The target was a bacterial HicA family toxin from a type II toxin-antitoxin system.

Target sequence: MPWCESSPVARGKLRVLSGQEVCLILERHGFRRLRQRGSHIVMQGVSPAGKTTTVPVPNHKELRTGTLLSIIRQSGVPRSEFEERPRRVEYRGEVPLRR

Starting minibinder sequence: MNFSDEEVEALYEEYGELLKENFGVSAEELMLLIFFYFAGEISEKSLKRLKRIFREAGKDPELREAVEFALYLRGSPEEFKEYLKEYEKIVKEQ

The predicted pose of the binder on its target:
């Protein structure tokens, strides 16, 4: 089965996200803003096992990929929440003349 | 400079395994320790753990790379420069 005819792959491209956008995603998954510490927003959630989970989120306009990966793993929020939805507009510069 | 998203993900996994094998921490746990250190919120126990990791990693080029990658990923380029300076201080202190 080709890519586009099968189930979506488990790993898509991560979005370019701000810290505020990440906090909004975490809030949809039960995290709340506990406090701000310097340039970081400290998010806190509780796992089903009752374990408190603390996730510091840099309040930057654009998070580095490694920081985002750390947030995903610490939070347990599905990676798909942070992925670009594939939108194959490919190359839309209109029909360029090929030479 | 810039790593592709795929390169970052691969290095994250590779270095995460090294950190776990040698220090019992995942990459994300180390990045959290780094956060609390620079925030001034690190517990005494965690501070001792972090400094031990930094010192021991400083003795092994591959482990050093893994720690430096975690510092690189923690923040902005400006924050990385500050983090690296502090890492070097800790390594020099013992």
């Amino acid at each position: 089965m080709p890519w586009c005819e099968s189930s979506p792959v488990a790993r898509g491209k991560l979005r370019v996200l701000s810290g505020q956008e990440v906090c909004l995603i975490l809030e949809r998954h039960g995290f709340r803003r506990l406090r701000q510490r310097g340039s970081h927003i400290v998010m806190q959630g509780v796992s089903p096992a009752g374990k408190t989970t603390t996730v510091p989120v840099p309040n930057h306009k654009e998070l580095r990929t490694g920081t985002l990966l750390s947030i995903i793993r610490q939070s347990g929020v599905p990676r798909s929440e942070f992925e670009e939805r594939p939108r194959r507009v490919e190359y839309r510069g209109e029909v360029p003349l090929r030479r | 400079m810039n790593f592709s998203d795929e390169e970052v993900e691969a290095l994250y996994e590779e270095y995460g395994e090294l950190l776990k094998e040698n220090f019992g921490v995942s990459a994300e746990e180390l990045m959290l320790l780094i956060f609390f250190y620079f925030a001034g919120e690190i517990s005494e126990k965690s501070l001792k753990r972090l400094k031990r990791i930094f010192r021991e990693a400083g003795k092994d080029p591959e482990l050093r790379e893994a720690v430096e990658f975690a510092l690189y990923l923690r923040g902005s380029p400006e924050e990385f420069k500050e983090y690296l300076k502090e890492y070097e201080k800790i390594v020099k202190e013992q």

All structures and binding outcomes here were predicted by modelling rather than measured.

## Variant 1

Glu9Gln and Glu79Pro were tried together. Binder Glu9 had packed against target Leu69 and formed a salt bridge with Arg79, while binder Glu79 only grazed target Ser39 and His60. The modelled interaction got weaker, and no reliable pose emerged. Glutamine lacks the charge for that bridge, and proline may have disturbed helix 5.

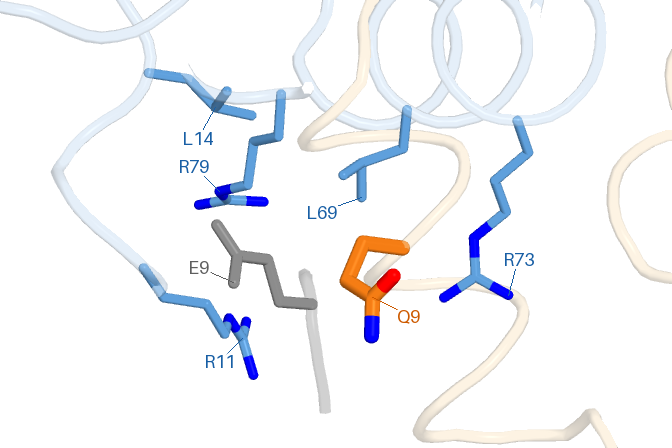
Glu9Gln overlaid on the parent pose near target Leu69 and Arg79, with the old side chain gray, the new one orange and target residues blue. In every panel, a dashed line is a polar contact in that particular model; the discussion ignores those that don't recur across predictions.

## Variant 2

Phe36Gln replaced a ring that brushed target Thr54, and Tyr72Gln one that packed against and hydrogen-bonded to target Arg64. The predicted interaction weakened, leaving the binder's placement uncertain. Losing either aromatic ring could have cost packing.

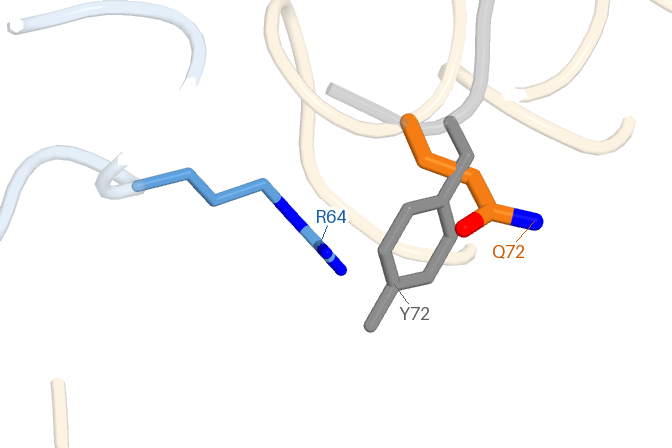
Tyr72Gln overlaid on the parent pose beside target Arg64.

## Variant 3

Glu9Lys reversed the charge facing target Arg79. Leu73Gln changed a helix 4 residue that lay against target Gly66 and made a backbone hydrogen bond with Thr67. The result was a weaker modelled interaction with no dependable pose. Arg79 might have repelled lysine, and glutamine may have been too polar for the Gly66 surface.

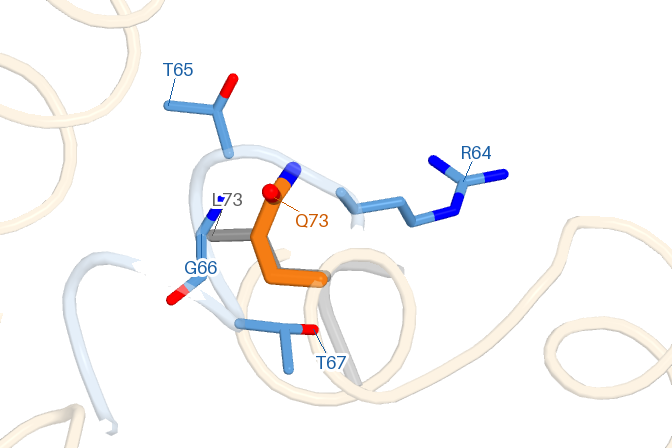
Leu73Gln overlaid on the parent pose near target Gly66 and Thr67.

## Variant 4

Glu9Asp shortened the acid paired with target Arg79, Leu32Arg replaced the side chain resting on target Pro56, and Glu79Gln neutralized a peripheral residue. The modelled interaction was weaker, and the complex could not be placed with confidence. Shorter reach at position 9 or added positive charge near an arginine-rich target could have been responsible.

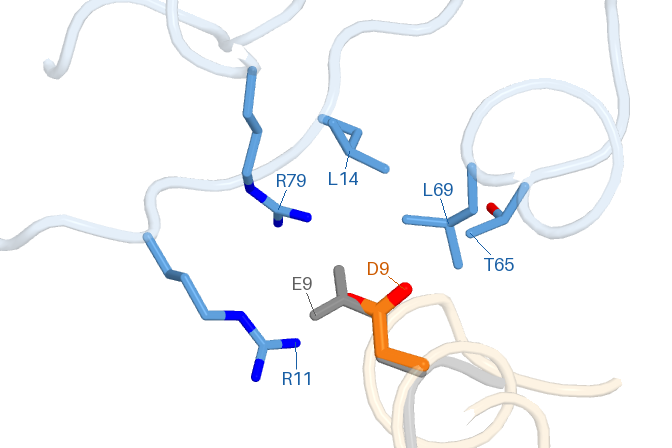
Glu9Asp overlaid on the parent pose near target Arg11, Leu69 and Arg79.

## Variant 5

This variant combined Val8Gln, Leu73Ile and Tyr87Phe. Val8 had packed on target Thr65 and Leu73 on target Gly66, while Tyr87 had no lasting target contact. The modelled interaction got stronger, and this became the parent sequence.

Gln8 kept the packing and added hydrogen bonds to the backbone of target Thr65 and Gly66. Ile73 preserved leucine's contacts, and Phe87 made no steady ones. The new bonds were the likeliest source of the gain, although no mutation was tested alone.

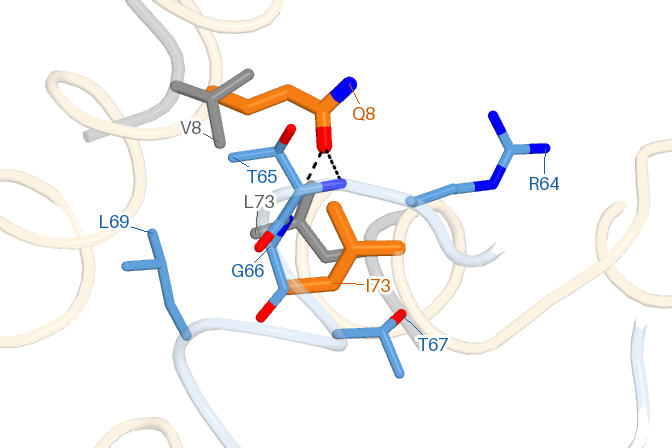
Val8Gln and Leu73Ile beside target Thr65, Gly66 and Thr67.

## Variant 6

Tyr12Ile, Met31Asn and Ile73Gln all faced one target helix. Tyr12 had covered its Leu69, Ser70 and Arg73, Met31 had touched Ser70, and Ile73 had touched Gly66. The predicted interaction became much weaker, with no credible pose. Smaller or more polar side chains probably left this helix poorly covered.

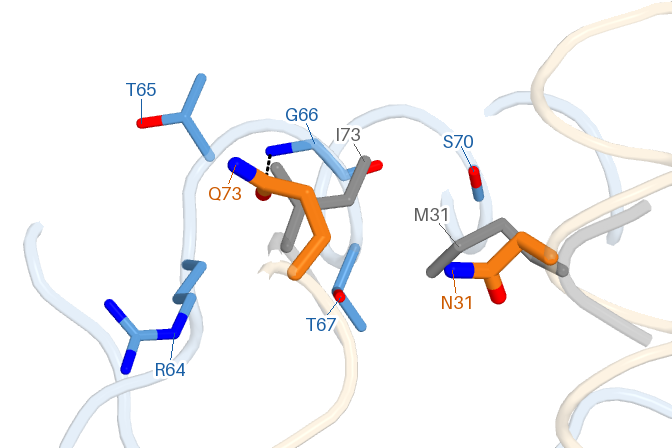
Ile73Gln and Met31Asn near target Gly66, Thr67 and Ser70.

## Variant 7

Phe35Met replaced a ring packed against target Arg37, His40, Val42 and Pro56. It came with Glu41Ile, which removed the acid paired with target Arg37, and Arg74Lys, at a residue hydrogen-bonded to target His40. A large weakening of the modelled interaction followed, and the pose was unresolved. Losing the ring or the salt bridge could each have mattered.

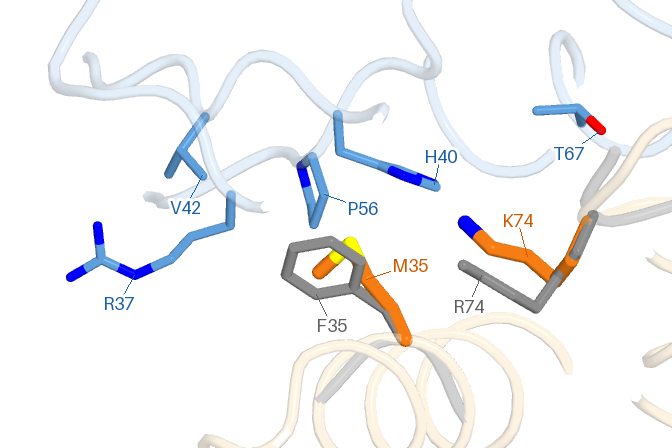
Phe35Met and Arg74Lys overlaid on the parent pose near target Arg37, His40, Val42 and Pro56.

## Variant 8

Ala10Ile changed a residue without steady target contact, and Leu32Gln the helix 2 residue lying on target Pro56. The predicted interaction strengthened, so both mutations entered the parent sequence.

Gln32 stayed on Pro56 and hydrogen-bonded to the backbone of target Thr54. Binder Phe35 gained packing on target Val57 and Pro58, and Phe36 on Val42. Since Ile10 still made no steady contact, the likelier explanation was that glutamine's amide seated helix 2 better against the target's strands.

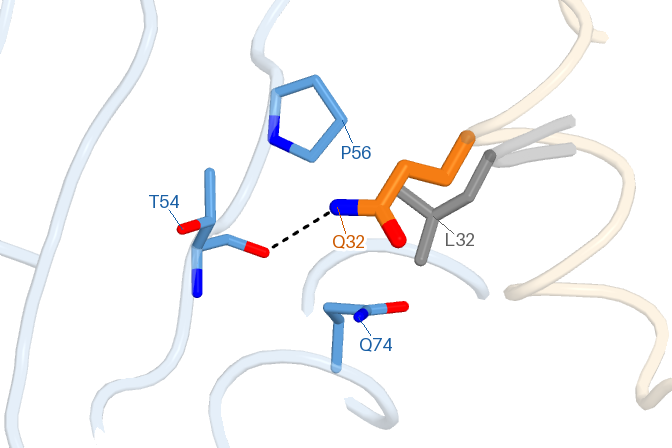
Leu32Gln beside target Thr54, Pro56 and Gln74.

## Variant 9

Arg74Met and Pro77Glu came next. Binder Arg74 had been packing on target Pro58, and Pro77 had barely reached target Arg64. The modelled interaction got much stronger, making this the parent sequence.

Neither new side chain made more than glancing contact. Elsewhere, binder Glu28 left target Ser70 and formed a salt bridge with Arg73, while Gln32 gained packing and a hydrogen bond with target Gln74. Local contacts did not explain the gain, but both mutations made the binder more negative, which may have suited this basic target.

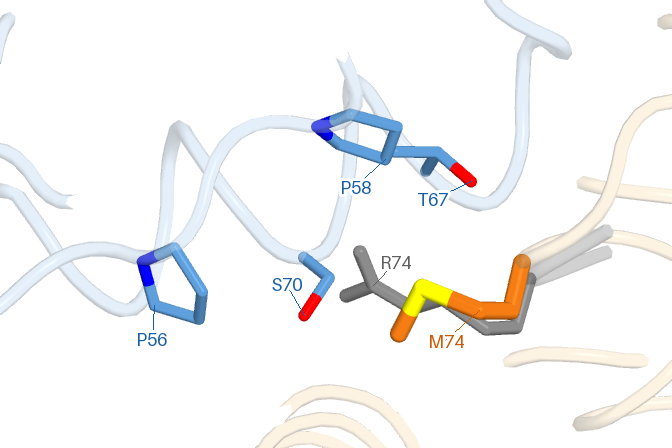
Arg74Met near target Pro58 and Thr67.

## Variant 10

Gln8Asn shortened the side chain bonded to the backbone of target Thr65 and Gly66, and Glu41Lys reversed a charge now paired with target Arg35. The predicted interaction was far weaker, and no trustworthy pose remained. Asparagine may have fallen short of the backbone, and Arg35 may have repelled lysine.

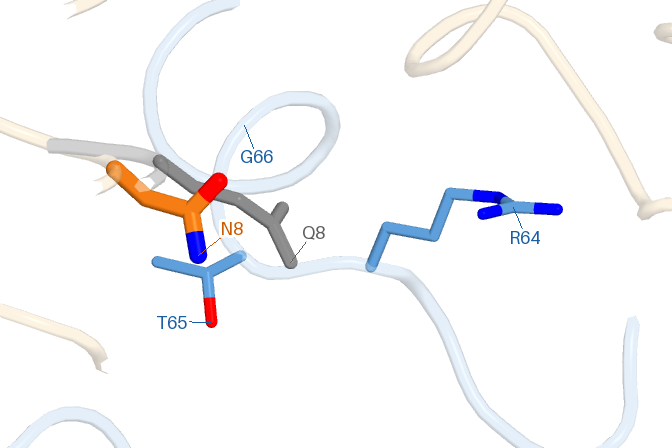
Gln8Asn beside target Thr65 and Gly66.

## Variant 11

Gln32Leu restored the original residue where glutamine had bonded to target Thr54 and Gln74. Tyr83Asp changed a residue that skimmed target His40. The modelled interaction weakened sharply.

Leu32 kept only its Pro56 packing, and Asp83 had no steady contact. Binder Phe35 and Glu41 gained packing on target Arg37, but the contacts Phe35 and Phe36 had acquired in variant 8 disappeared. This supported a positioning role for Gln32, though losing Tyr83 may also have unsettled the fold.

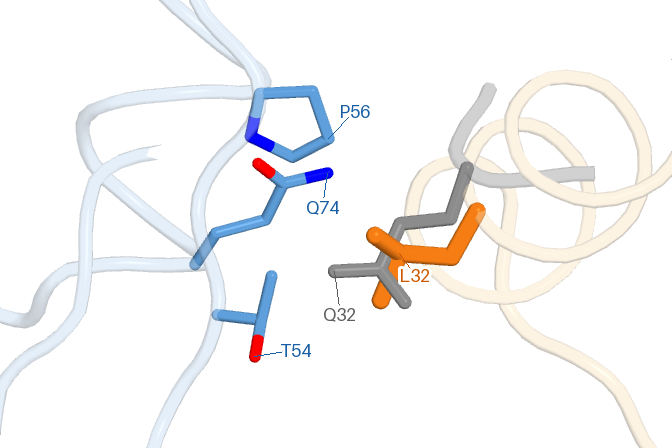
Gln32Leu beside target Thr54, Pro56 and Gln74.

## Variant 12

Gln32Asp altered the same link to target Thr54 and Gln74, while Glu79Arg replaced an acid that by now hydrogen-bonded to target Ser39 and His60. The modelled interaction came out much weaker, without a convincing pose. Aspartate is shorter than glutamine and cannot donate a hydrogen bond, and arginine probably could not replace Glu79 as an acceptor.

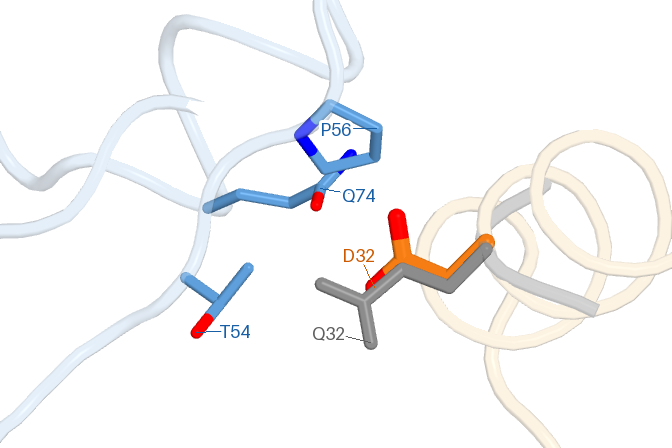
Gln32Asp overlaid on the parent pose near target Thr54, Pro56 and Gln74.

## Variant 13

Gln32Trp and Phe35Trp enlarged two neighbours on helix 2. Gln32 had contacted target Thr54, Pro56 and Gln74, and Phe35 had spanned target His40, Val42 and Pro56 through Pro58. The predicted interaction got far weaker.

Trp32 packed along target Thr54 through Pro56 and bonded to Gln74, but the Thr54 backbone bond was gone. Trp35 retained only His40 and Val42, and binder Phe36, Ala39 and Ile73 each lost a contact. The larger rings probably kept the helix from seating closely.

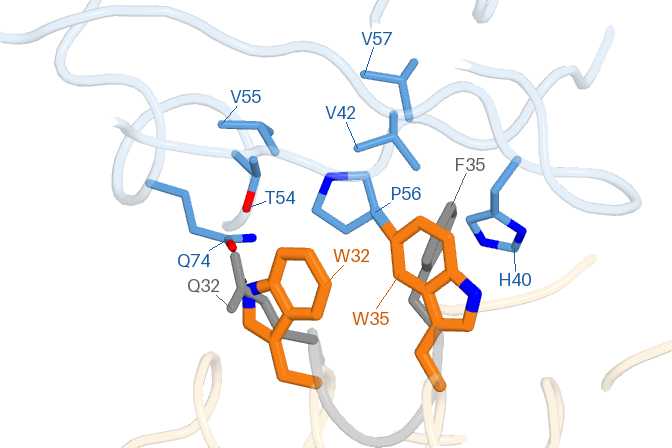
Phe35Trp and Gln32Trp near target His40, Val42, Thr54 and Pro56.

## Variant 14

Glu28Trp replaced a residue that packed on target Arg73 and Gln74 and formed a salt bridge with the former. Ile73Thr trimmed the side chain against target Arg64 and Gly66. Modelling gave a much weaker interaction and no settled pose. Tryptophan could not supply the charge, and threonine, like glutamine earlier, may have been too polar at position 73.

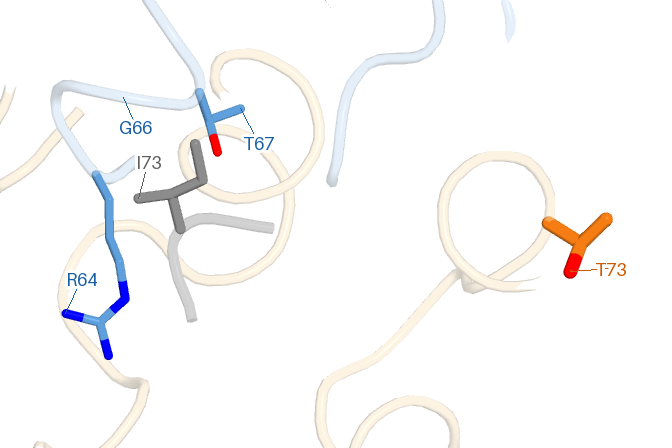
Ile73Thr overlaid on the parent pose near target Arg64, Gly66 and Thr67.

## Variant 15

Gln8Leu, Phe36His and Glu77Arg were combined. Gln8 had bonded to the backbone of target Thr65 and Gly66, Phe36 had packed on target Val42 and Pro56, and Glu77 had grazed target Arg64. The modelled interaction weakened greatly, and the pose was in doubt. The missing amide, the more polar ring and the positive charge near Arg64 were all plausible causes.

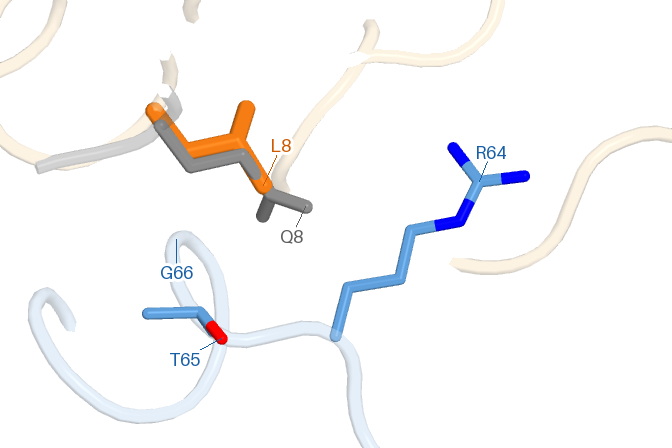
Gln8Leu beside target Thr65 and Gly66.

## Variant 16

Glu9Asp was paired with Met74Ile. Glu9 had bridged to both target Arg11 and Arg79 while packing on Leu69, whereas Met74 only brushed target Pro58, His60 and Thr67. The modelled interaction got weaker.

Asp9 kept only the Arg11 bridge, and Ile74 remained marginal. Binder Ala39 also lost its backbone hydrogen bond to target Arg37. Aspartate's shorter reach was the likelier cause, consistent with variant 4.

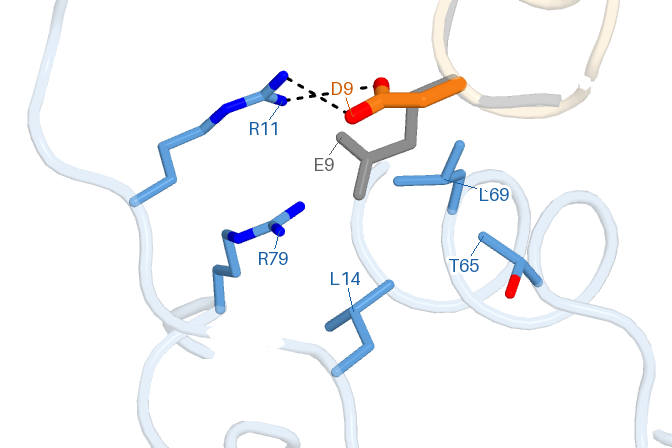
Glu9Asp near target Arg11, Leu69 and Arg79.

## The resulting design

Variant 9 was the best overall, with a confidently modelled interface and a predicted interaction much stronger than the starting design's. It carried Val8Gln, Ala10Ile, Leu32Gln, Leu73Ile, Arg74Met, Pro77Glu and Tyr87Phe.

Final sequence: MNFSDEEQEILYEEYGELLKENFGVSAEELMQLIFFYFAGEISEKSLKRLKRIFREAGKDPELREAVEFALYIMGSEEEFKEYLKEFEKIVKEQ

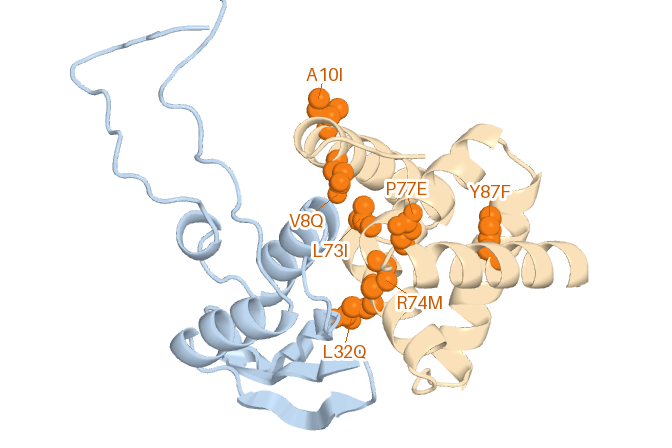
The final complex, with the target pale blue, the binder pale orange and side chains that differ from the start as orange spheres.

## What the predictions favored

Because mutations were always tested in groups, the preferences at single positions remained inferences. The predictions favored glutamine at binder positions 8 and 32, where a long, neutral amide reached the target backbone at Thr65 and Gly66, and at Thr54. They also favored glutamates: Glu9 for target Arg11 and Arg79, Glu13 and Glu28 for Arg73, Glu41 for Arg35, and Glu79 for Ser39 and His60.

Packing came from binder Phe35 and Phe36 over target Val42 and Pro56, Tyr12 along the target helix, Tyr72 against Arg64, and an aliphatic residue such as Ile73 on Gly66. The predictions argued against added positive charge, shorter side chains at positions 8, 9 and 32, polar replacements at 36 and 73, and paired tryptophans at 32 and 35.